User: The target is a universal stress protein from Alphaproteobacteria.

Target sequence: MIVDIQREQAPKNDGAEHLWKFMVVVDETPEFRRALRFAALRAARIKGGVVLLNIIPPADFQHWMAVENLMREEARQEMQPFLDELVAEVRALAGITPEVVVREGKPQDEILAQIEEDPDIHVLVLGAASEENPGPLVSAFSGPMLRKIHIPVLFVPGSLTDEEIDRLI

Starting minibinder: SEEEEVKKAAKEFLKEHKEKLEKGLEIELGKGITVYFRSSEEEFLNEKSSFYLLFKDFYLLKQ

In silico complex, binder last:
Amino acid sequence: MIVDIQREQAPKNDGAEHLWKFMVVVDETPEFRRALRFAALRAARIKGGVVLLNIIPPADFQHWMAVENLMREEARQEMQPFLDELVAEVRALAGITPEVVVREGKPQDEILAQIEEDPDIHVLVLGAASEENPGPLVSAFSGPMLRKIHIPVLFVPGSLTDEEIDRLI
Amino acid sequence: SEEEEVKKAAKEFLKEHKEKLEKGLEIELGKGITVYFRSSEEEFLNEKSSFYLLFKDFYLLKQ
């Protein structure tokens, strides 16, 4: 039995490093994969982290509470294998085990809430489908949501190849 | 030192872009990758802020 009574006097790292996390919002689009690659490789280069945010939208079903809870649980279970694949991909790309966060609600609200709850999230990374129709999150965070977000938002075009992304790391 | 160079570069960037910084600034990083951010001058120069650290990261990338 060892009691360390000098724990308060342990050397402190006064130059404490901030953990730099890139947050990527999970979906099944090809542009999400572009954003994930950029975030993972960039995080690895700066010895930072990755947060995978999966947002389950509000239920559209009738107001029977037991049915709603069952549908939410089924949605979580259906996404878990996909989330496991994404974790494996980030580990393969970057040697990083990403944090996986699952939230329920409106995507814009839950993104802001996660950023507020985790001050180590320093960049939101989004994939853009095209310049004319970049997707609802890109449209929101390139315009009206900029007033509410307190970190930079980085957009990765869905048209980029692996090689094009890798050259920018 | 590298930190002094980054801080000087951030101040010069701020002088050039301060009117847009508070309204919303878009920066292209290459191949259509863009960064949007909105910050006060004080927050941008705060060495612990997300904005300063992103600037530092990409400034050093271009070296």
């Amino acid at each position: 039995m060892i009691v360390d009574i000098q724990r308060e006097q342990a050397p402190k790292n006064d130059g404490a490093e901030h953990l730099w996390k890139f947050m990527v919002v999970v979906d099944e689009t090809p542009e999400f994969r572009r954003a994930l690659r950029f975030a993972a490789l960039r995080a690895a280069r700066i010895k930072g982290g990755v947060v995978l945010l999966n947002i389950i939208p509000p239920a559209d079903f009738q107001h029977w509470m037991a049915v709603e809870n069952l549908m939410r649980e089924e949605a979580r279970q259906e996404m878990q294998p996909f989330l496991d694949e994404l974790v494996a991909e980030v580990r393969a790309l970057a040697g990083i085990t990403p944090e996986v966060v699952v939230r329920e609600g409106k995507p814009q609200d839950e993104i802001l809430a996660q950023i507020e709850e985790d001050p180590d999230i320093h960049v939101l990374v989004l994939g853009a489908a095209s310049e004319e129709n970049p997707g609802p999150l890109v449209s929101a965070f390139s315009g009206p949501m900029l007033r509410k977000i307190h970190i930079p938002v980085l957009f990765v075009p869905g048209s980029l190849t692996d090689e094009e992304i890798d050259r920018l790391i | 030192s590298e930190e002094e160079e980054v801080k000087k570069a951030a101040k010069e960037f701020l002088k050039e872009h301060k009117e847009k910084l508070e309204k919303g600034l878009e920066i292209e990083l290459g191949k259509g990758i863009t960064v949007y951010f909105r910050s006060s001058e004080e927050e941008f120069l705060n060495e612990k802020s997300s904005f300063y650290l992103l600037f530092k990261d990409f400034y050093l990338l271009k070296q």

Advisor: Every structure and binding effect here is a computed best guess, not a measurement.

User: Binder Lys31 touches target Leu160 and Leu168, and binder Leu53 touches target Trp20. Could Lys31Gly + Leu53Lys give a tighter hold?

Advisor: No, the predicted hold stays similar, so the parent sequence stands. Gly31 only grazes those leucines, while Lys53 still meets Trp20, perhaps through its hydrocarbon stem.

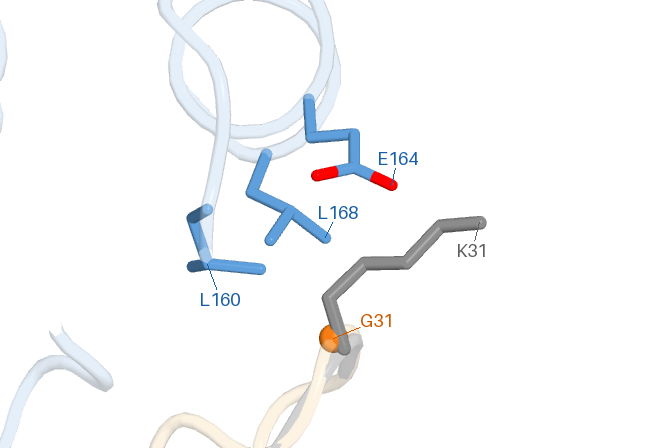
Lys31Gly, with old in gray, new in orange, and target Leu160, Glu164 and Leu168 in blue. Each close-up shows one of several predicted models, with close polar atoms joined by dashes; the text goes by what most predictions agree on, which may be fewer bonds.

User: Thr34 shares a backbone hydrogen bond with target Phe155, and Arg38 lies against target Arg147. What does Thr34Pro + Arg38Pro do to affinity?

Advisor: It lowers predicted affinity sharply, and the design cannot be placed reliably on the target. Proline lacks a backbone NH, so disrupted strand pairing is plausible.

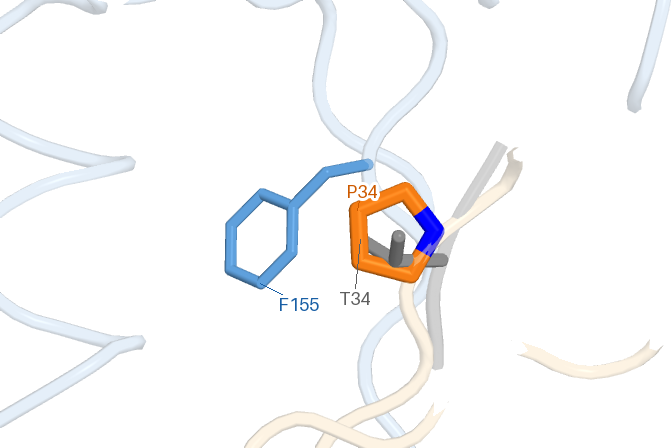
Thr34Pro with target Phe155.

User: Phe51 rests on target His150, Ile151 and Pro152. Would Thr34Ser + Phe51Tyr hurt how the binder sticks?

Advisor: No real effect is predicted, and neither replacement is kept. Ser34 preserves the backbone bond. Tyr51 adds hydrogen bonds to the target backbone at His150 and Ile151, perhaps merely replacing bonds to water.

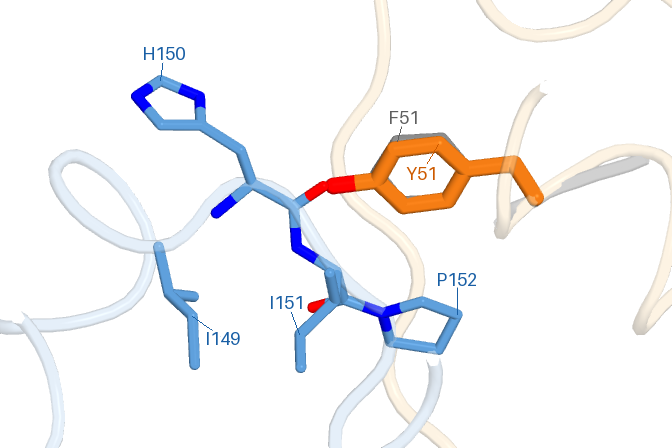
Phe51Tyr with target His150, Ile151 and Pro152.

User: Gly30 grazes target Leu168, and Phe37 covers target Pro152. Briefly, what is the expected effect of Gly30Ala + Phe37Asp?

Advisor: It is expected to diminish binding greatly. Ala30 adds nothing, Asp37 hardly reaches Pro152, and binder Lys31 loses its leucine contacts. A charged carboxylate probably suits this nonpolar patch poorly.

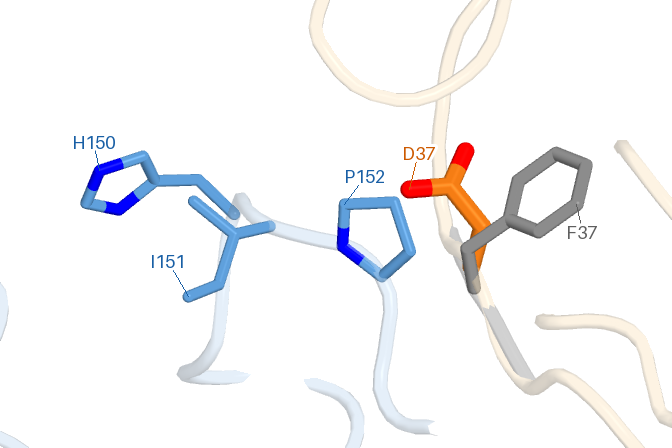
Phe37Asp with target His150, Ile151 and Pro152.

User: Ile33 nestles among target Phe38, Leu154, Val156, Leu160 and Leu168. Is Gly30Tyr + Ile33Trp likely to reinforce the interaction?

Advisor: No, it is predicted to undermine it. Tyr30 meets target Leu168 and Trp33 adds target Pro157, but binder Lys31 and Val35 lose contacts. The large rings may displace their neighbors.

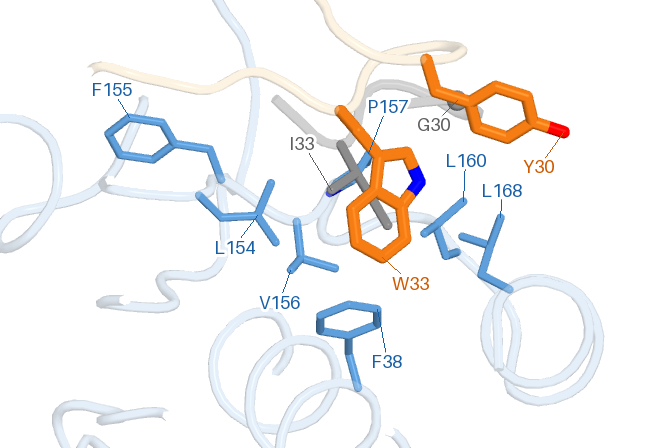
Gly30Tyr + Ile33Trp with target Phe38, Pro157 and Leu168.

User: Gly30 ends a strand near target Leu168, which loop residue Lys31 also touches. Would one anticipate weaker binding from Gly30Glu + Lys31Gly?

Advisor: No, better binding is predicted, and this becomes the parent sequence. Both new residues only skim the target, so their contacts don't explain it. Glycine may ease the turn, and a close approach of like charges, binder Arg38 and target Arg147, disappears.

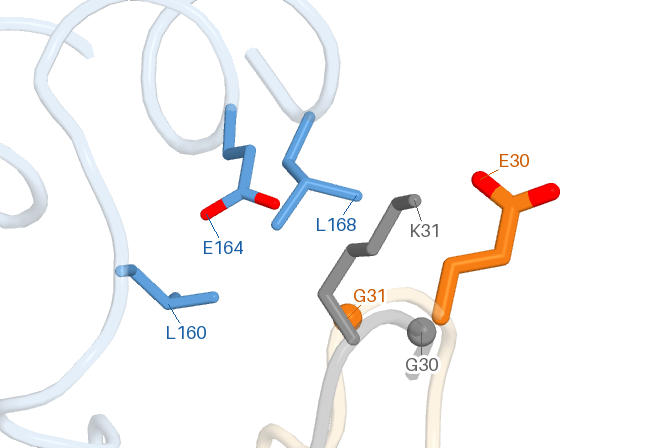
Gly30Glu + Lys31Gly with target Leu160, Glu164 and Leu168.

User: Thr34 still pairs with target Phe155, and Arg38 now hydrogen-bonds to target Arg147's backbone. Could Thr34Val + Arg38Pro tighten the hold?

Advisor: No, the modelled hold is far looser. Val34 keeps the pairing and leans on Phe155, but Pro38 has no lasting target contact. Losing the Arg147 interaction and stiffening the loop may both contribute.

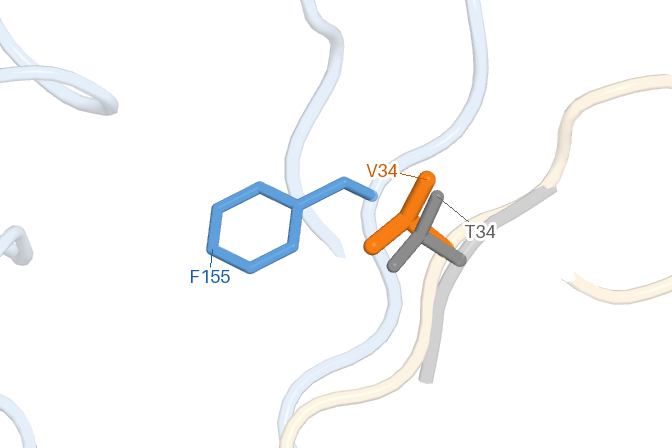
Thr34Val with target Phe155.

User: On the binder's last helix, Leu54 touches target Trp20 and Pro152, and Leu61 touches target Arg45. What does Leu54Phe + Leu61Thr do to affinity?

Advisor: It raises predicted affinity, and both replacements join the parent sequence. Phe54 spans target Pro152 and Leu154, while Thr61 hydrogen-bonds to target Arg42. The ring plausibly covers the hydrophobic strand better, though neither replacement appears alone here.

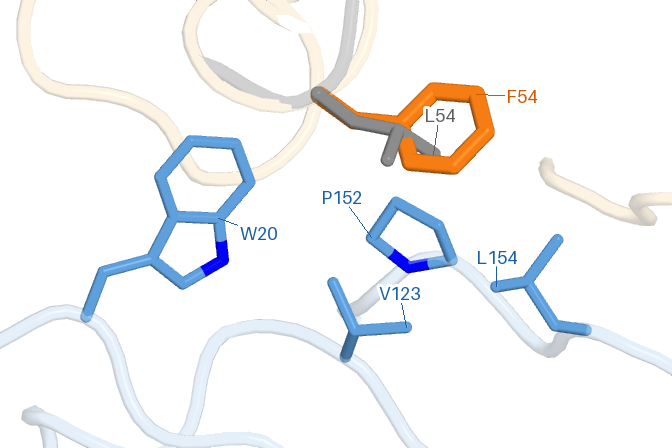
Leu54Phe with target Trp20, Val123, Pro152 and Leu154.

User: Phe51 sits on target His150 through Pro152, and Phe58 on target Phe38 and Arg42. Would Phe51Tyr + Phe58Tyr hurt?

Advisor: No, predicted binding hardly changes, and the parent sequence stays. Tyr51 bonds to target Ile151's backbone, while Tyr58 loses steady contact. Gain and loss may cancel, or both may be small.

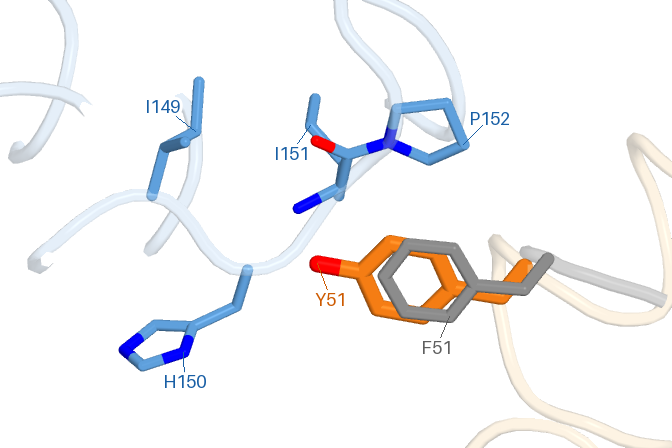
Phe51Tyr with target Ile149 through Pro152.

User: Gly32 brushes target Phe155 and Pro157, and Phe58 retains its contacts. In short, what should Gly32Leu + Phe58Trp do?

Advisor: It is expected to diminish binding. Leu32 reaches target Leu160, Glu164 and Leu168, but Trp58 only grazes target Arg42. Glycine's flexibility may matter, or tryptophan may fit poorly.

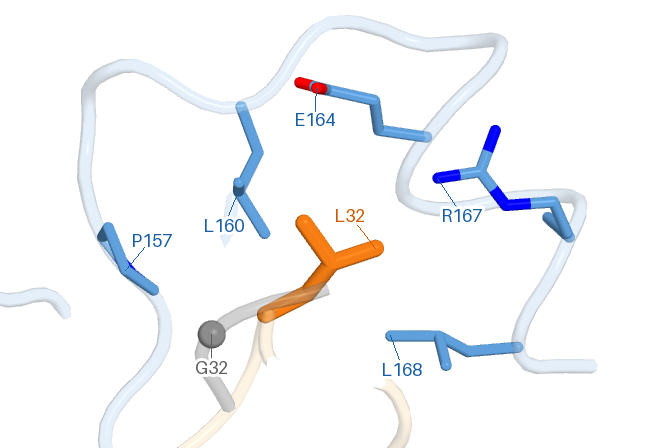
Gly32Leu with target Pro157, Leu160, Glu164 and Leu168.

User: Thr34 bonds to target Phe155, and Thr61 to target Arg42. Is Thr34Ser + Thr61Ala likely to reinforce the interaction?

Advisor: No, the predicted interaction is left as is, and so is the parent sequence. Ser34 keeps its backbone bond, while Ala61 scarcely reaches Arg42, suggesting Thr61's hydrogen bond contributes little.

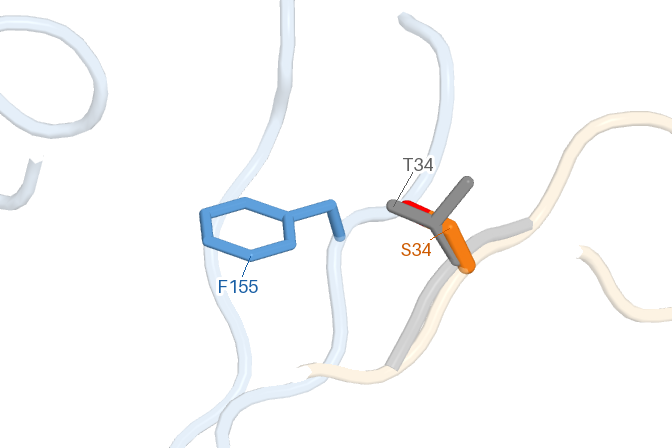
Thr34Ser with target Phe155.

User: Leu29 lightly touches target Leu154, as Gly32 does target Pro157. Would one anticipate weaker binding from Leu29Tyr + Gly32Ile?

Advisor: Yes, weaker binding is predicted. Tyr29 bonds to target Leu168's backbone, and Ile32 takes over target Pro157 and Leu160 from binder Ile33. As with Leu32, added bulk seems to compete with Ile33.

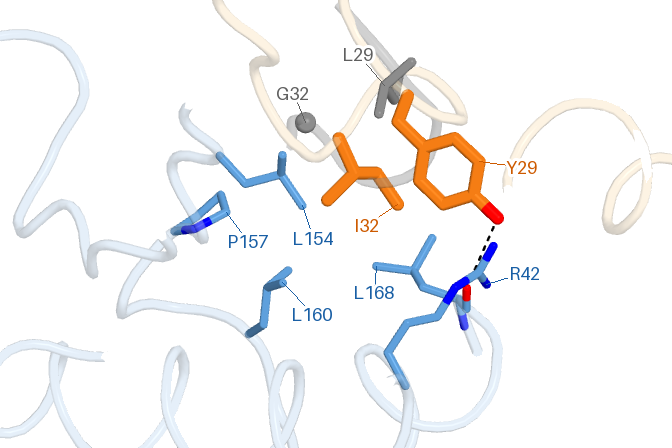
Leu29Tyr + Gly32Ile with target Leu154, Pro157, Leu160 and Leu168.

User: Phe51 covers target His150 through Pro152, and Phe58 meets target Phe38 and Arg42. Could Phe51Gly + Phe58Leu tighten the hold?

Advisor: No, a much looser hold is predicted. Neither new residue keeps steady contact, and the binder shifts. Glycine removes a likely anchor and may also destabilize the helix.

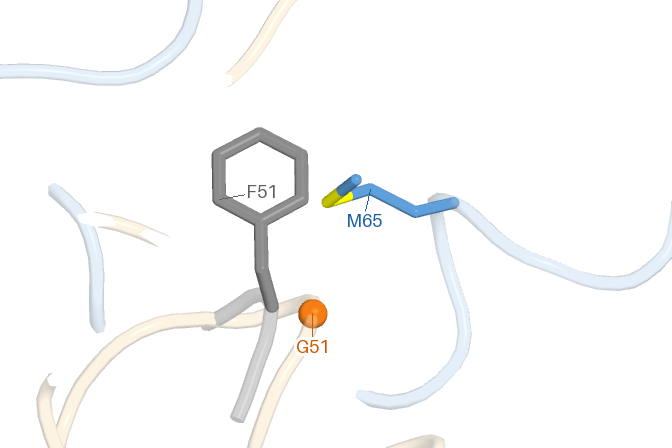
Phe51Gly, with the old binder laid onto the new pose and target Met65 drawn.

User: Thr34 pairs with target Phe155, and Val35 touches target Leu154. What does Thr34Leu + Val35Ile do to affinity?

Advisor: It lowers computed affinity. Both contacts persist and Leu34 adds packing against Phe155, but binder Arg38 stops resting on target Arg147. Larger side chains may seat the strand less well.

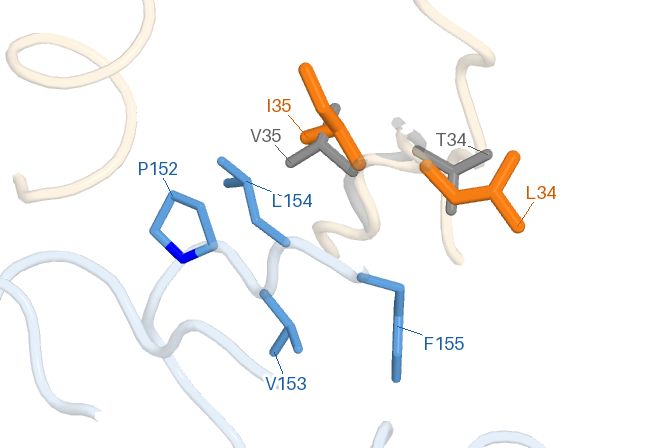
Thr34Leu + Val35Ile with target Pro152 through Phe155.

User: Thr34 and Arg38 bond to the target backbone at Phe155 and Arg147. Would Thr34Met + Arg38Thr hurt?

Advisor: Yes, it is predicted to hurt. Met34 keeps its bond and presses on Phe155, but Thr38 only brushes target Leu146, and binder Ile33 loses target Pro157 and Leu160. Threonine may be too short, or methionine too bulky.

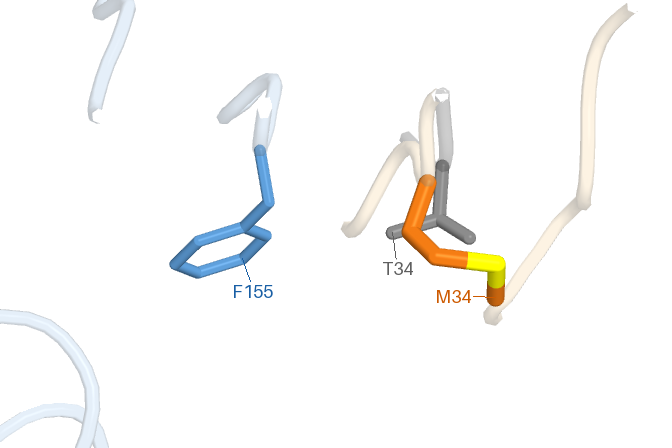
Thr34Met with target Phe155.

User: Phe37 lies on target Pro152, and Arg38 along target Arg147. Briefly, what is expected of Phe37Met + Arg38Lys?

Advisor: It is expected to enhance binding, and this design becomes the parent sequence. Both residues keep their partners, though Lys38 lacks the hydrogen bond. The contacts don't explain the gain; flexible methionine may fit Pro152 more snugly.

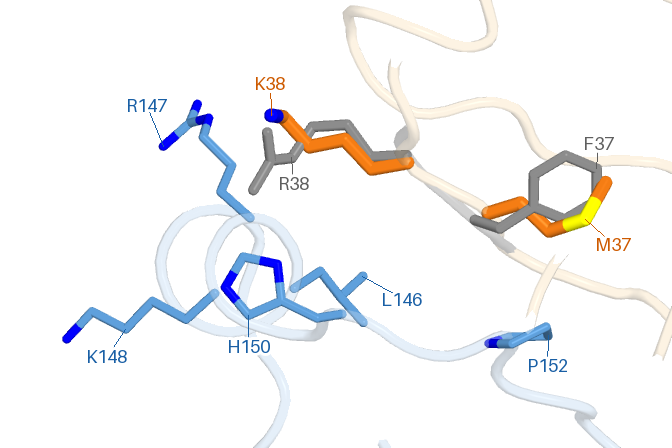
Phe37Met + Arg38Lys with target Leu146, Arg147 and Pro152.

User: Ile33 sits among target Phe38, Val156, Pro157, Leu160 and Leu168, and Phe51 on target His150 through Pro152. Is Ile33Tyr + Phe51Glu likely to reinforce the interaction?

Advisor: No, it is predicted to undermine it severely, and no reliable arrangement emerges. Tyrosine may overfill one hydrophobic site while glutamate brings charge to the other.

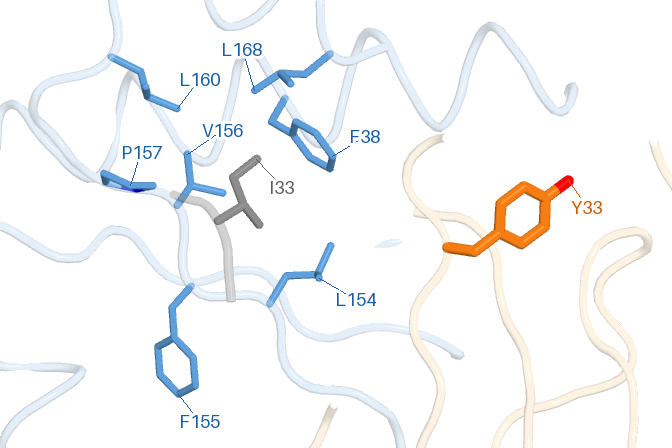
Ile33Tyr laid onto the earlier design's pose, with target Phe38, Val156, Leu160 and Leu168.

User: Lys20, in the first helix, has no lasting target contact, and Thr61 meets target Arg42 and Arg45. Would one anticipate weaker binding from Lys20Ala + Thr61Leu?

Advisor: No, comparable binding is predicted, and the parent sequence stays. Ala20 gains no contact, and Leu61 touches both arginines without the hydrogen bond, again suggesting that bond is dispensable.

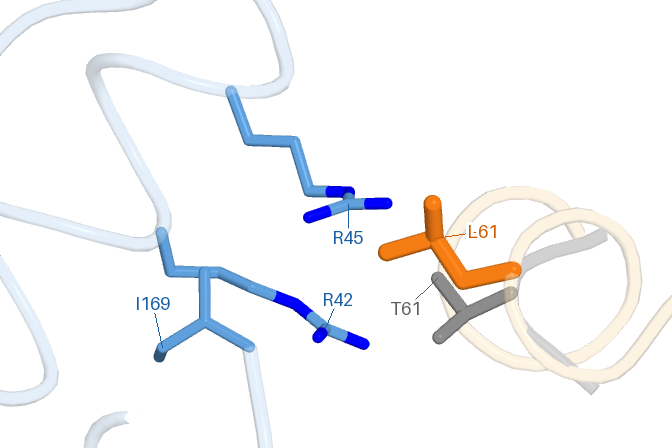
Thr61Leu with target Arg42, Arg45 and Ile169.

User: Which design is best overall, and what does this target want?

Advisor: The best carries Gly30Glu + Lys31Gly + Phe37Met + Arg38Lys + Leu54Phe + Leu61Thr and is predicted to bind far better than the start.

Final sequence: SEEEEVKKAAKEFLKEHKEKLEKGLEIELEGGITVYMKSSEEEFLNEKSSFYLFFKDFYLTKQ

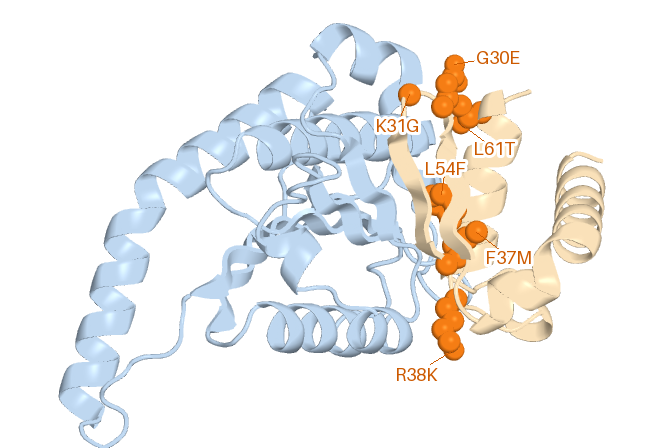
The final complex, with the target pale blue, the binder pale orange and changed side chains as orange spheres.

The predictions favor a binder strand whose residues 34 and 36 pair with the backbone of target Phe155 and Val153, with hydrophobic side chains alongside. Because replacements come in pairs, individual preferences are inferences.

On that strand, they favor Ile33 in the target's hydrophobic cluster, small threonine or serine at 34, Val35 on target Leu154 and nonpolar Met37 on target Pro152. Glu30 and glycines at 31 and 32 lead into it, and a long lysine or arginine at 38 follows. On the helix, they favor an aromatic ring at 51 and Phe54 over target Pro152 and Leu154, while position 61 is tolerant. Ser50 hydrogen-bonds to target His122 and Asp57 forms a salt bridge with target Arg42, though neither is varied.

The predictions disfavor proline at binder positions 34 and 38, extra bulk at 32 through 35, and acidic residues or glycine in place of hydrophobic anchors. Added contacts alone do not promise better predicted binding.